Nanobody substitutions against a UPF0033 domain-containing protein

The target is a UPF0033 domain-containing protein from Pseudomonadota.

Target sequence: MAEHQLDLRGLKCPLPALRTRRALSSLAAGEVIVVDCTDPMAAIDIPHLIRETGDILAATARDGEVTRFRIRKA

Starting nanobody, numbered sequentially along the chain: EVQLVESGGGVVQPGGSLRLSCAASGFTFSKLPMYWYRQAAGIERELIATIYSSGGTRYVDSVKGRFTISRDNSENTMYLQMNSLRAEDTGLYYCARILGEYSDHLYWGQGTLVTVSS

Backbone model:
């Protein structure tokens, strides 16, 4: 089962959250998407997005400017 | 029909305060985030504040500590309290939201003009 990837580096909020919402709409329950962001505000927006959609934020990691979110569709 | 109508803009001296309102109709207000943007002459619209369905808020650094976003779900109205206004805050202020839970398109109001004159 392949994980989906979504590269949102360089985008400013709210775009990372909006694009992540759209990507989640096409996933079946249990599927995973990994989202990369560089806007510091995405570390705030993405957790709120996931709370609003009811999906699962399985992991968050930071590497320099890049924040990577691992999200599982509920 | 979905509508967003901003009001409360005006002319104010530096250091003054204004409270903007965004009246919303035609959708379920309480489940989705709402945003305030501003646009100064010659500049792209800038996101300045977000309020989430949980009530959590986020601000850009240039307005943090001076502006407060809030919402009243029973009145389908969002507010922006602007304090300690500066000349650089002059611009057209818009409220915005997405139309559905998984939408990636913003729906905009018409804007309300704020002028901070020195």
């Amino acid at each position: 089962m392949a994980e989906h990837q979504l590269d949102l580096r360089g985008l400013k909020c709210p775009l990372p959250a909006l694009r992540t919402r759209r990507a989640l709409s096409s996933l079946a329950a249990g599927e995973v998407i990994v989202v990369d962001c560089t806007d510091p505000m995405a570390a705030i927006d993405i957790p709120h997005l996931i709370r609003e959609t009811g999906d699962i934020l399985a992991a968050t990691a930071r590497d320099g400017e890049v924040t990577r979110f691992r999200i599982r569709k509920a | 029909e979905v509508q967003l109508v901003e009001s409360g803009g005006g002319v104010v001296q530096p250091g003054g305060s204004l409270r903007l309102s965004c009246a919303a109709s035609g959708f379920t207000f309480s489940k989705l985030p709402m945003y305030w943007y501003r646009q100064a002459a010659g500049i792209e619209r800038e996101l300045i504040a977000t309020i989430y369905s949980s009530g959590g808020t986020r601000y850009v650094d240039s307005v943090k500590g001076r502006f407060t976003i809030s919402r009243d779900n029973s009145e389908n109205t969002m507010y922006l309290q602007m304090n300690s206004l500066r000349a650089e805050d002059t611009g057209l202020y818009y409220c915005a939201r997405i139309l559905g839970e998984y939408s990636d398109h913003l729906y905009w109001g018409q804007g309300t003009l704020v002028t901070v004159s020195s």

Every structure and every effect on binding described here comes from computation, and none has been measured.

The first variant makes S53D, Y59K and Y102I in the starting nanobody, and the modelled interface deteriorates sharply. Originally, S53 in CDR2 hydrogen-bonds to target E52, Y102 in CDR3 rests against target L24, S25 and T53, and Y59 has no consistent partner. An aspartate beside E52 could be repelled, and isoleucine offers less surface than a tyrosine ring, but the variant cannot be placed reliably enough to check either idea. The starting design remains the parent sequence.

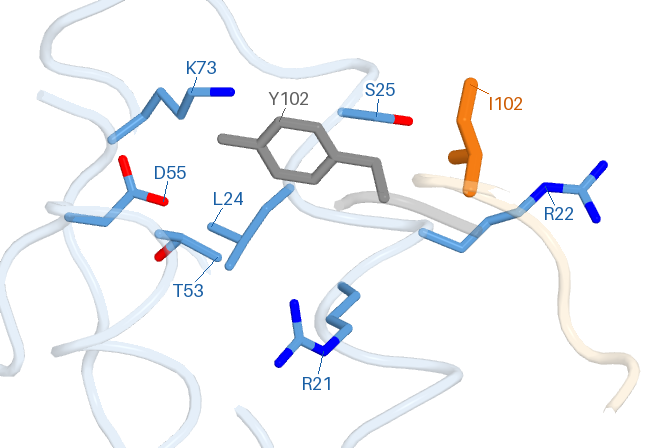
Y102I overlaid on the parent pose near target L24, S25 and T53, with the old side chain gray, the new one orange and target residues blue. These views use one predicted model apiece and draw its polar contacts as dashes; the text follows the consensus of the predictions, so the two can differ.

Pairing R58F with E101Y gives a large predicted loss. In the parent sequence, R58 lies against target M41 and I44, while E101 touches target T53 and forms a backbone hydrogen bond with target R21. Two flexible, charged side chains become aromatic rings. With no dependable binding geometry for the variant, the cause is unclear, and neither is kept.

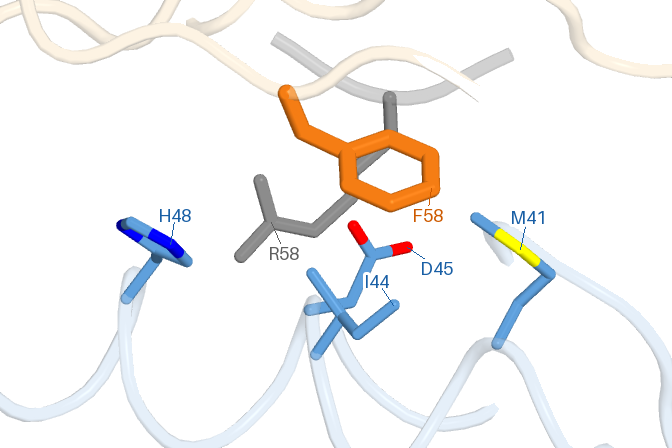
R58F beside target M41, I44, D45 and H48.

G56D, I98L and Y102F together are expected to hurt and are set aside. Beforehand, G56 only grazes target H48, I98 leans on target R21, and Y102 covers target L24, S25 and T53. The two CDR3 substitutions are conservative, moving a branch and removing a hydroxyl, whereas G56D adds charge and restricts the CDR2 backbone. The variant's position on the target is uncertain, and any of the three could be responsible.

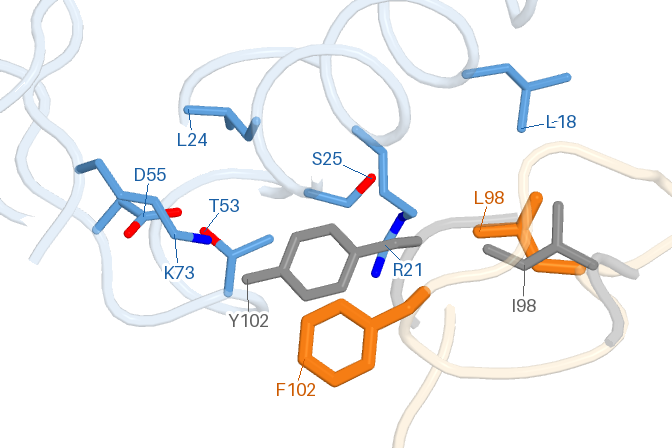
Y102F and I98L with target L18, R21, L24, S25 and T53.

With I98A, E101Y and Y102D, the modelled interaction gets much weaker. All three alter the part of CDR3 that meets target R21, L24, S25 and T53. Alanine and aspartate remove much of its nonpolar surface, which may be why no convincing complex emerges. The parent sequence is unchanged.

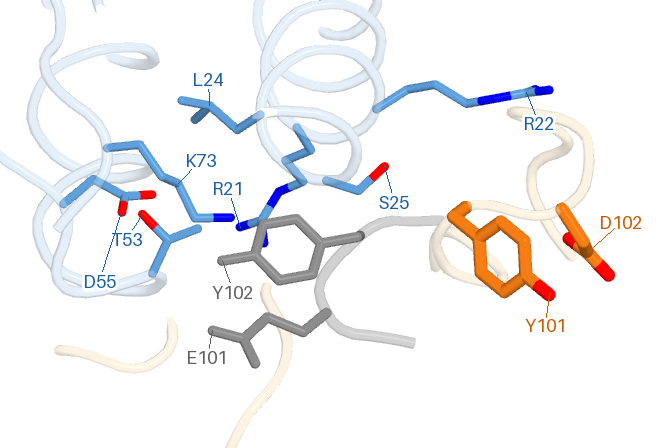
E101Y and Y102D overlaid on the parent pose near target R21, L24, S25 and T53.

The combination of P33T, E101Y and D104T is expected to help. In CDR1, P33 only brushes target R21 and E52, whereas threonine brings a hydroxyl and hydrogen-bonds to E52. Y101 lies against target R21 and hydrogen-bonds to it, replacing the glutamate's backbone bond to R21 and contact with target T53. T104 gives up the aspartate's salt bridge to target R22 but still touches L18 and R22 and adds R19. Elsewhere, binder S54 gains a hydrogen bond to target H48, and binder L106 loses its packing against target L18.

The new contacts appear to outweigh the lost ones, though no single substitution can take the credit. E101Y also occurs in two much weaker variants, so a combination's result says little about each member. All three substitutions enter the parent sequence.

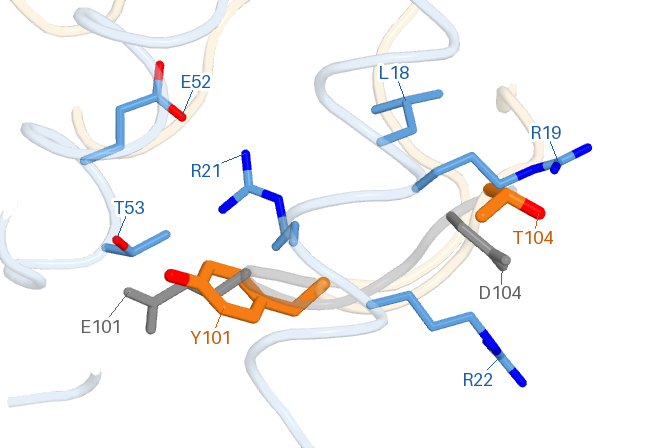
D104T and E101Y among target L18, R19, R21, R22 and T53.

Adding S53R and R58F produces a predicted loss. R53 retains the backbone hydrogen bond to target E52 but not the serine's close packing. F58 still meets target M41 and I44, yet a neutral ring cannot replace the salt bridge that R58 makes with target D45 in this parent sequence. Binder L47 gains contact with target C13, while the bond from binder S54 to target H48 disappears. The missing polar interactions plausibly explain the result, and the pair is dropped.

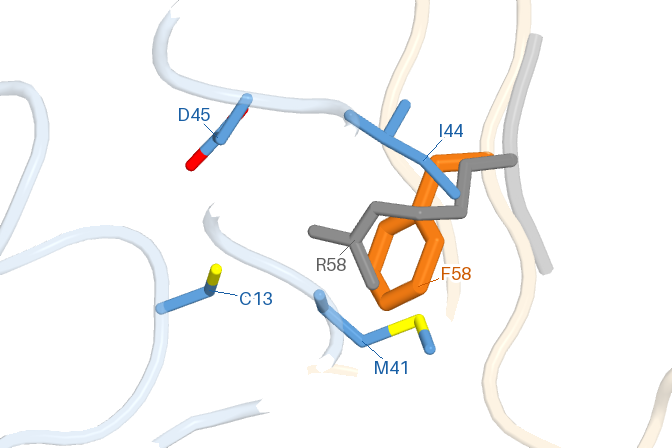
R58F with target C13, M41, I44 and D45.

The modelled interface deteriorates greatly under R58F, L99P and H105G. Phenylalanine again removes the charge that pairs with target D45. Neither L99 nor H105 has a lasting target contact, but proline restricts a backbone and glycine loosens one, so CDR3 may change shape. The variant has no trustworthy placement to confirm this and is not carried forward.

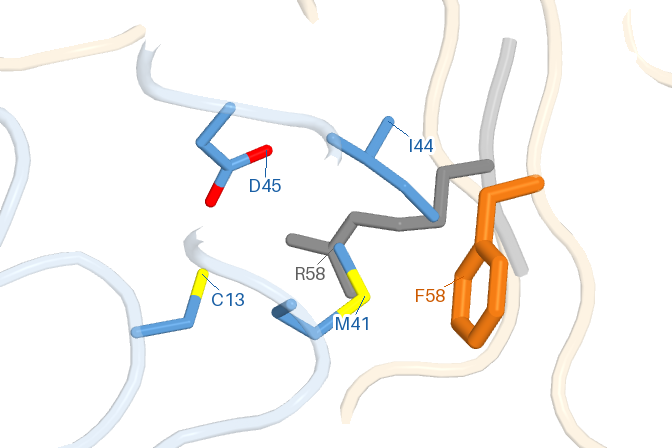
The R58F site and nearby target C13, M41, I44 and D45.

S53R together with L99P is expected to hurt badly. In the parent sequence, S53 sits against target E52 with a backbone hydrogen bond, and L99 contributes no regular contact. A bulkier residue in CDR2 or a new constraint in CDR3 might disturb the fit, but the modelled complex is too uncertain to tell. The parent sequence stays as it is.

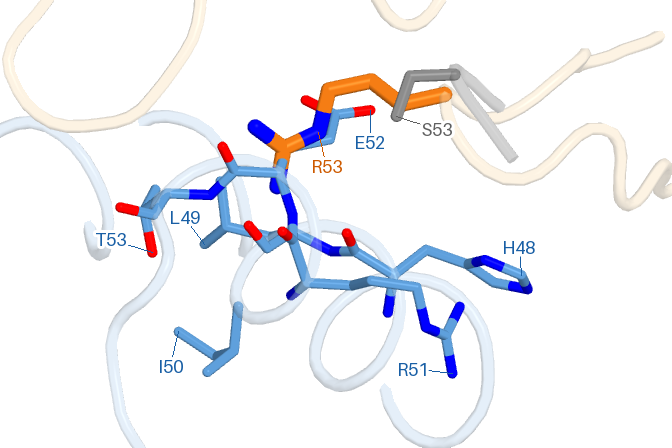
S53R overlaid on the parent pose beside target H48, L49, R51, E52 and T53.

When S53R, L99P and G100P are made together, the modelled interaction gets much stronger. Positions 99 and 100, previously without stable partners, now both make backbone hydrogen bonds to target R21, and P99 also rests on target L18. R53 preserves the serine's contacts with target E52. Binder T33, Y52 and I98 all close in on target L49. In exchange, binder S54 loses its bond to target H48, R58 its salt bridge to target D45, and Y102 its packing against target R21.

This variant differs from the preceding one only by G100P, so that substitution makes the difference in this background. Consecutive prolines probably hold CDR3 in a shape that presents its backbone carbonyls to R21, although G100P alone is untested. All three substitutions join the parent sequence.

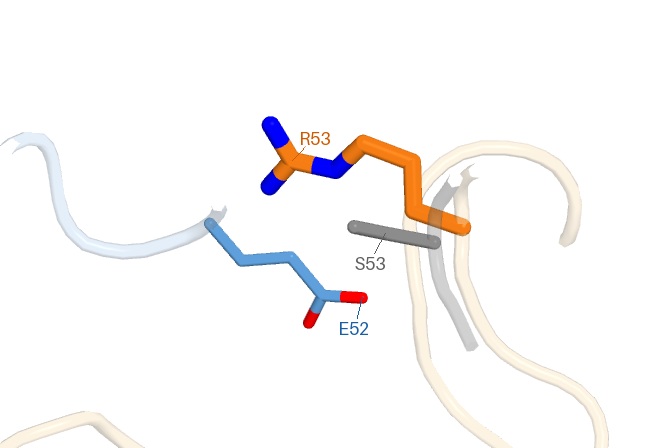
S53R next to target E52.

L32Y with G56S brings a predicted gain. Position 32 in CDR1 has no persistent target contact as either leucine or tyrosine, and S56 only skims target H48, as the glycine does. The contacts therefore do not explain the improvement, though an effect on loop shape is possible. Both substitutions are carried forward.

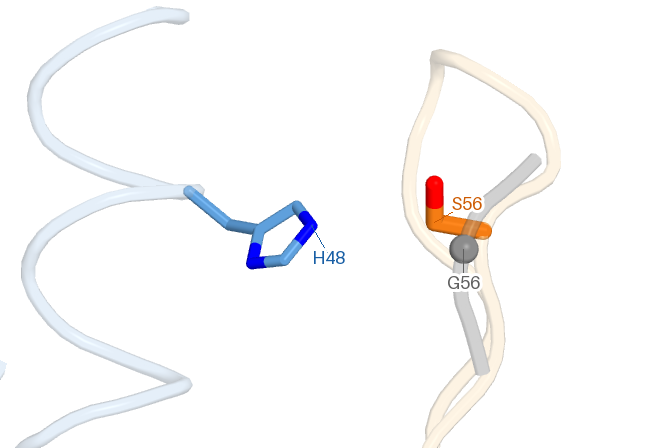
G56S next to target H48.

A variant carrying Y52S, P100E and Y102Q shows a large predicted loss. In the parent sequence, Y52 hydrogen-bonds to target D45 and spreads over D45, H48 and L49, a span that serine is too short to cover. P100E frees the backbone that bonds to target R21, while Y102 by now has only glancing contact with target R22 and S25. The first two substitutions seem the likelier causes, but the variant has no well-defined bound position. It is discarded.

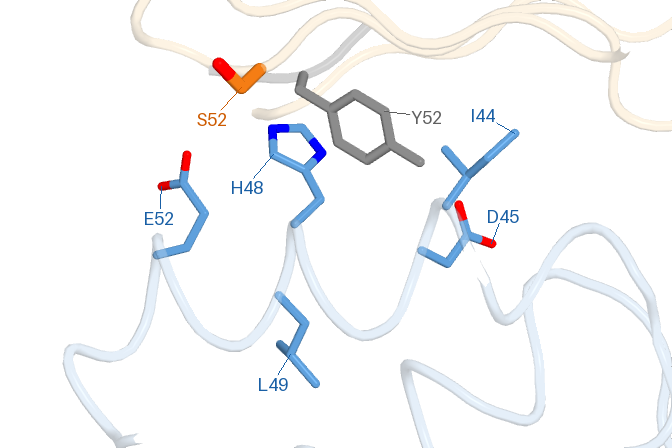
Y52S with target I44, D45, H48, L49 and E52.

T33P, R53S and T104D restore three starting residues, and the modelled interaction becomes far weaker. Proline lacks the hydrogen-bond donors of T33, which bonds to target E52 and touches L49. The variant also replaces R53 against target E52 and T104 against target L18, R19 and R22. Residues that the starting design accommodates may suit the altered loops poorly, though no reliable complex is available to show how. The reversions are not kept.

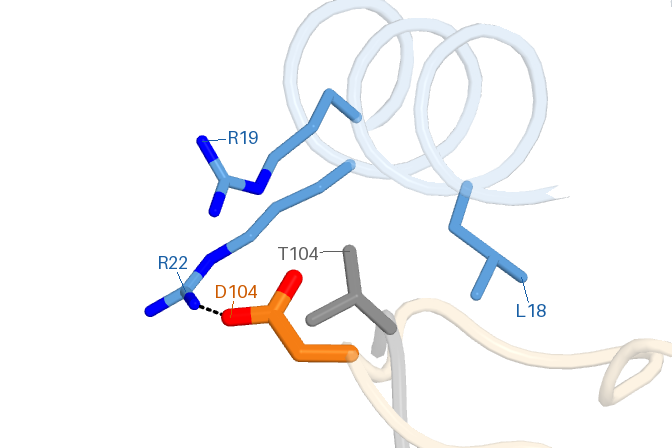
T104D facing target L18, R19 and R22.

Introducing T33M, P100Y and T104I is expected to hurt substantially. M33 loses the hydrogen bond to target E52 and scarcely reaches L49. Y100 keeps the backbone bond to target R21, and I104 keeps the threonine's contacts with target L18, R19 and R22. Unchanged residues suffer too: binder Y52 separates from target L49, and Y101 loses its contact with target L24 and its hydrogen bond to target D55. This suggests that a substitution can preserve local contacts while displacing its neighbors. The parent sequence is retained.

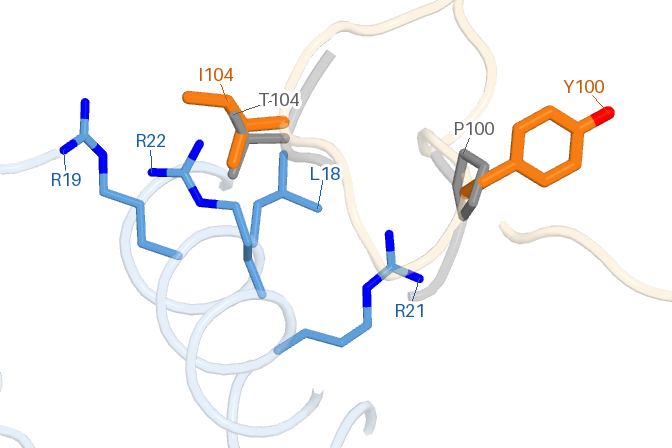
T104I and P100Y alongside target L18, R19, R21 and R22.

With Y59M, I98N and Y102W, the modelled interface deteriorates severely. I98 nestles among target L18, R21 and L49, whereas the polar asparagine makes only faint contact with L18 and R21. Binder T33 and Y52 also lose target L49, and T33 loses its bond to target E52. Positions 59 and 102 are marginal both before and after. A restored salt bridge from binder R58 to target D45 and packing of binder L106 against target P14 do not compensate. Disruption of the nonpolar cluster by I98N is the likeliest explanation, although it is not isolated, and none of the three is adopted.

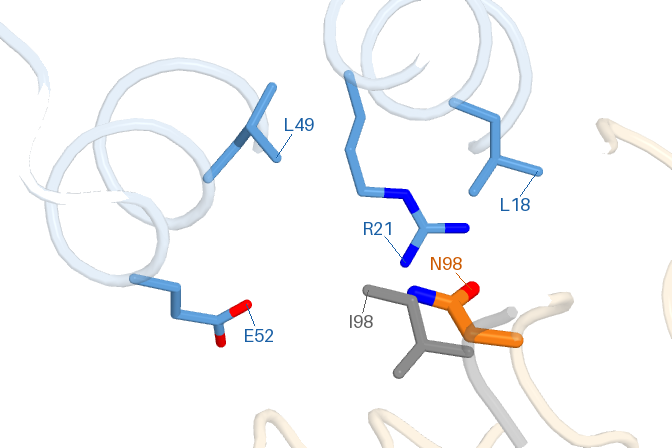
I98N among target L18, R21, L49 and E52.

A large predicted loss follows from T33P, R53E and L106E. T33 and R53 both hydrogen-bond to target E52 in the parent sequence, and the variant removes the threonine hydroxyl while setting a negative charge near that glutamate. L106E puts another charge where leucine lightly touches the nonpolar target residues P14 and L18. These mismatches are inferred, since the variant's placement is unresolved, and the parent sequence stands.

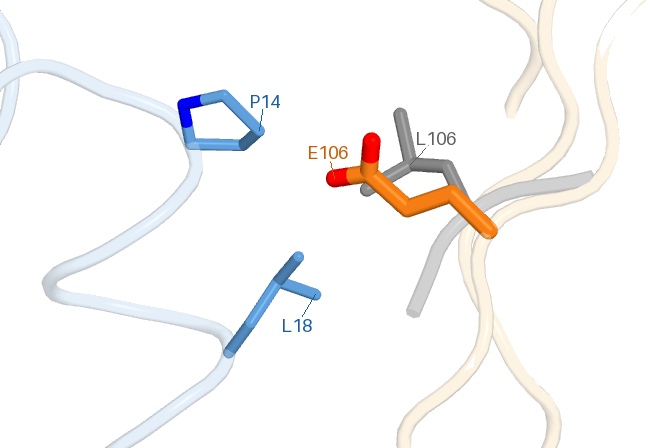
L106E overlaid on the parent pose near target P14 and L18.

T33P, P99L and Y101D make the modelled interaction much weaker. In the parent sequence, Y101 lies across target R21, L24, S25 and T53 and hydrogen-bonds to target D55 and K73. Aspartate lacks that reach and could be repelled by D55. The variant also gives up T33 at target L49 and E52, and the rigid P99 at target L18 and R21. No clear binding mode is found, so the loss cannot be apportioned, and the variant is dropped.

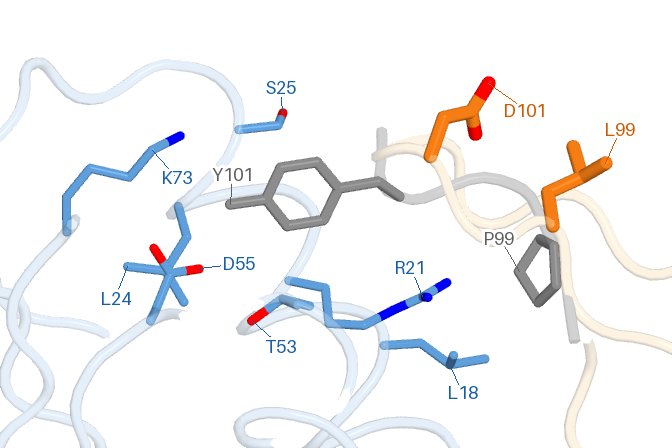
Y101D and P99L overlaid on the parent pose near target L18, R21, L24, D55 and K73.

The best design overall carries L32Y, P33T, S53R, G56S, L99P, G100P, E101Y and D104T. Its interface is modelled with confidence and represents a large predicted gain over the start.

Final sequence: EVQLVESGGGVVQPGGSLRLSCAASGFTFSKYTMYWYRQAAGIERELIATIYRSGSTRYVDSVKGRFTISRDNSENTMYLQMNSLRAEDTGLYYCARIPPYYSTHLYWGQGTLVTVSS

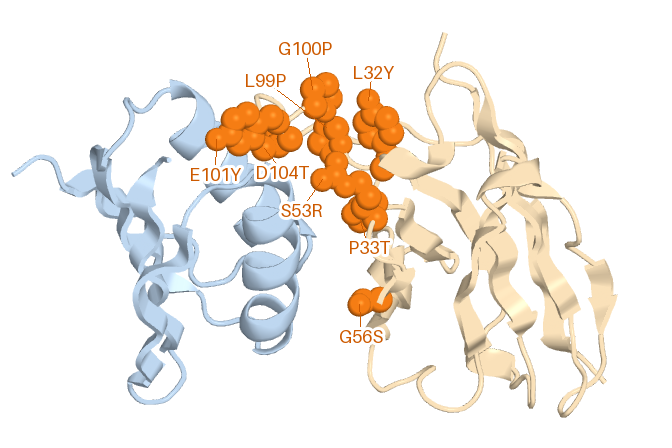
The whole final complex, with the target pale blue, the binder pale orange and side chains that differ from the start as orange spheres.

The predictions favor a binder that covers the target's helical surface around L18 and L49 and hydrogen-bonds to the polar residues nearby. In CDR3, that means a branched nonpolar side chain at 98, prolines at 99 and 100 with backbone bonds to target R21, and a tyrosine at 101 that reaches target D55 and K73. A compact threonine at 104 fits against target L18, R19 and R22. In the other loops, the favored residues are a small hydrogen-bonding side chain at 33 for target E52 and a tyrosine at 52 for target D45, H48 and L49, with position 53 adding a backbone bond to E52. Binder R58 covers target M41 and I44, while binder Y35 and L47 meet target P14 and C13, respectively.

The predictions disfavor combinations that shrink Y52, make position 98 small or polar, replace T33 or P100, put phenylalanine at 58, or introduce P99 without P100. New acidic residues at 53, 101 or 106 also accompany predicted losses. Every variant changes several residues at once, so most of these preferences are inferences from combinations.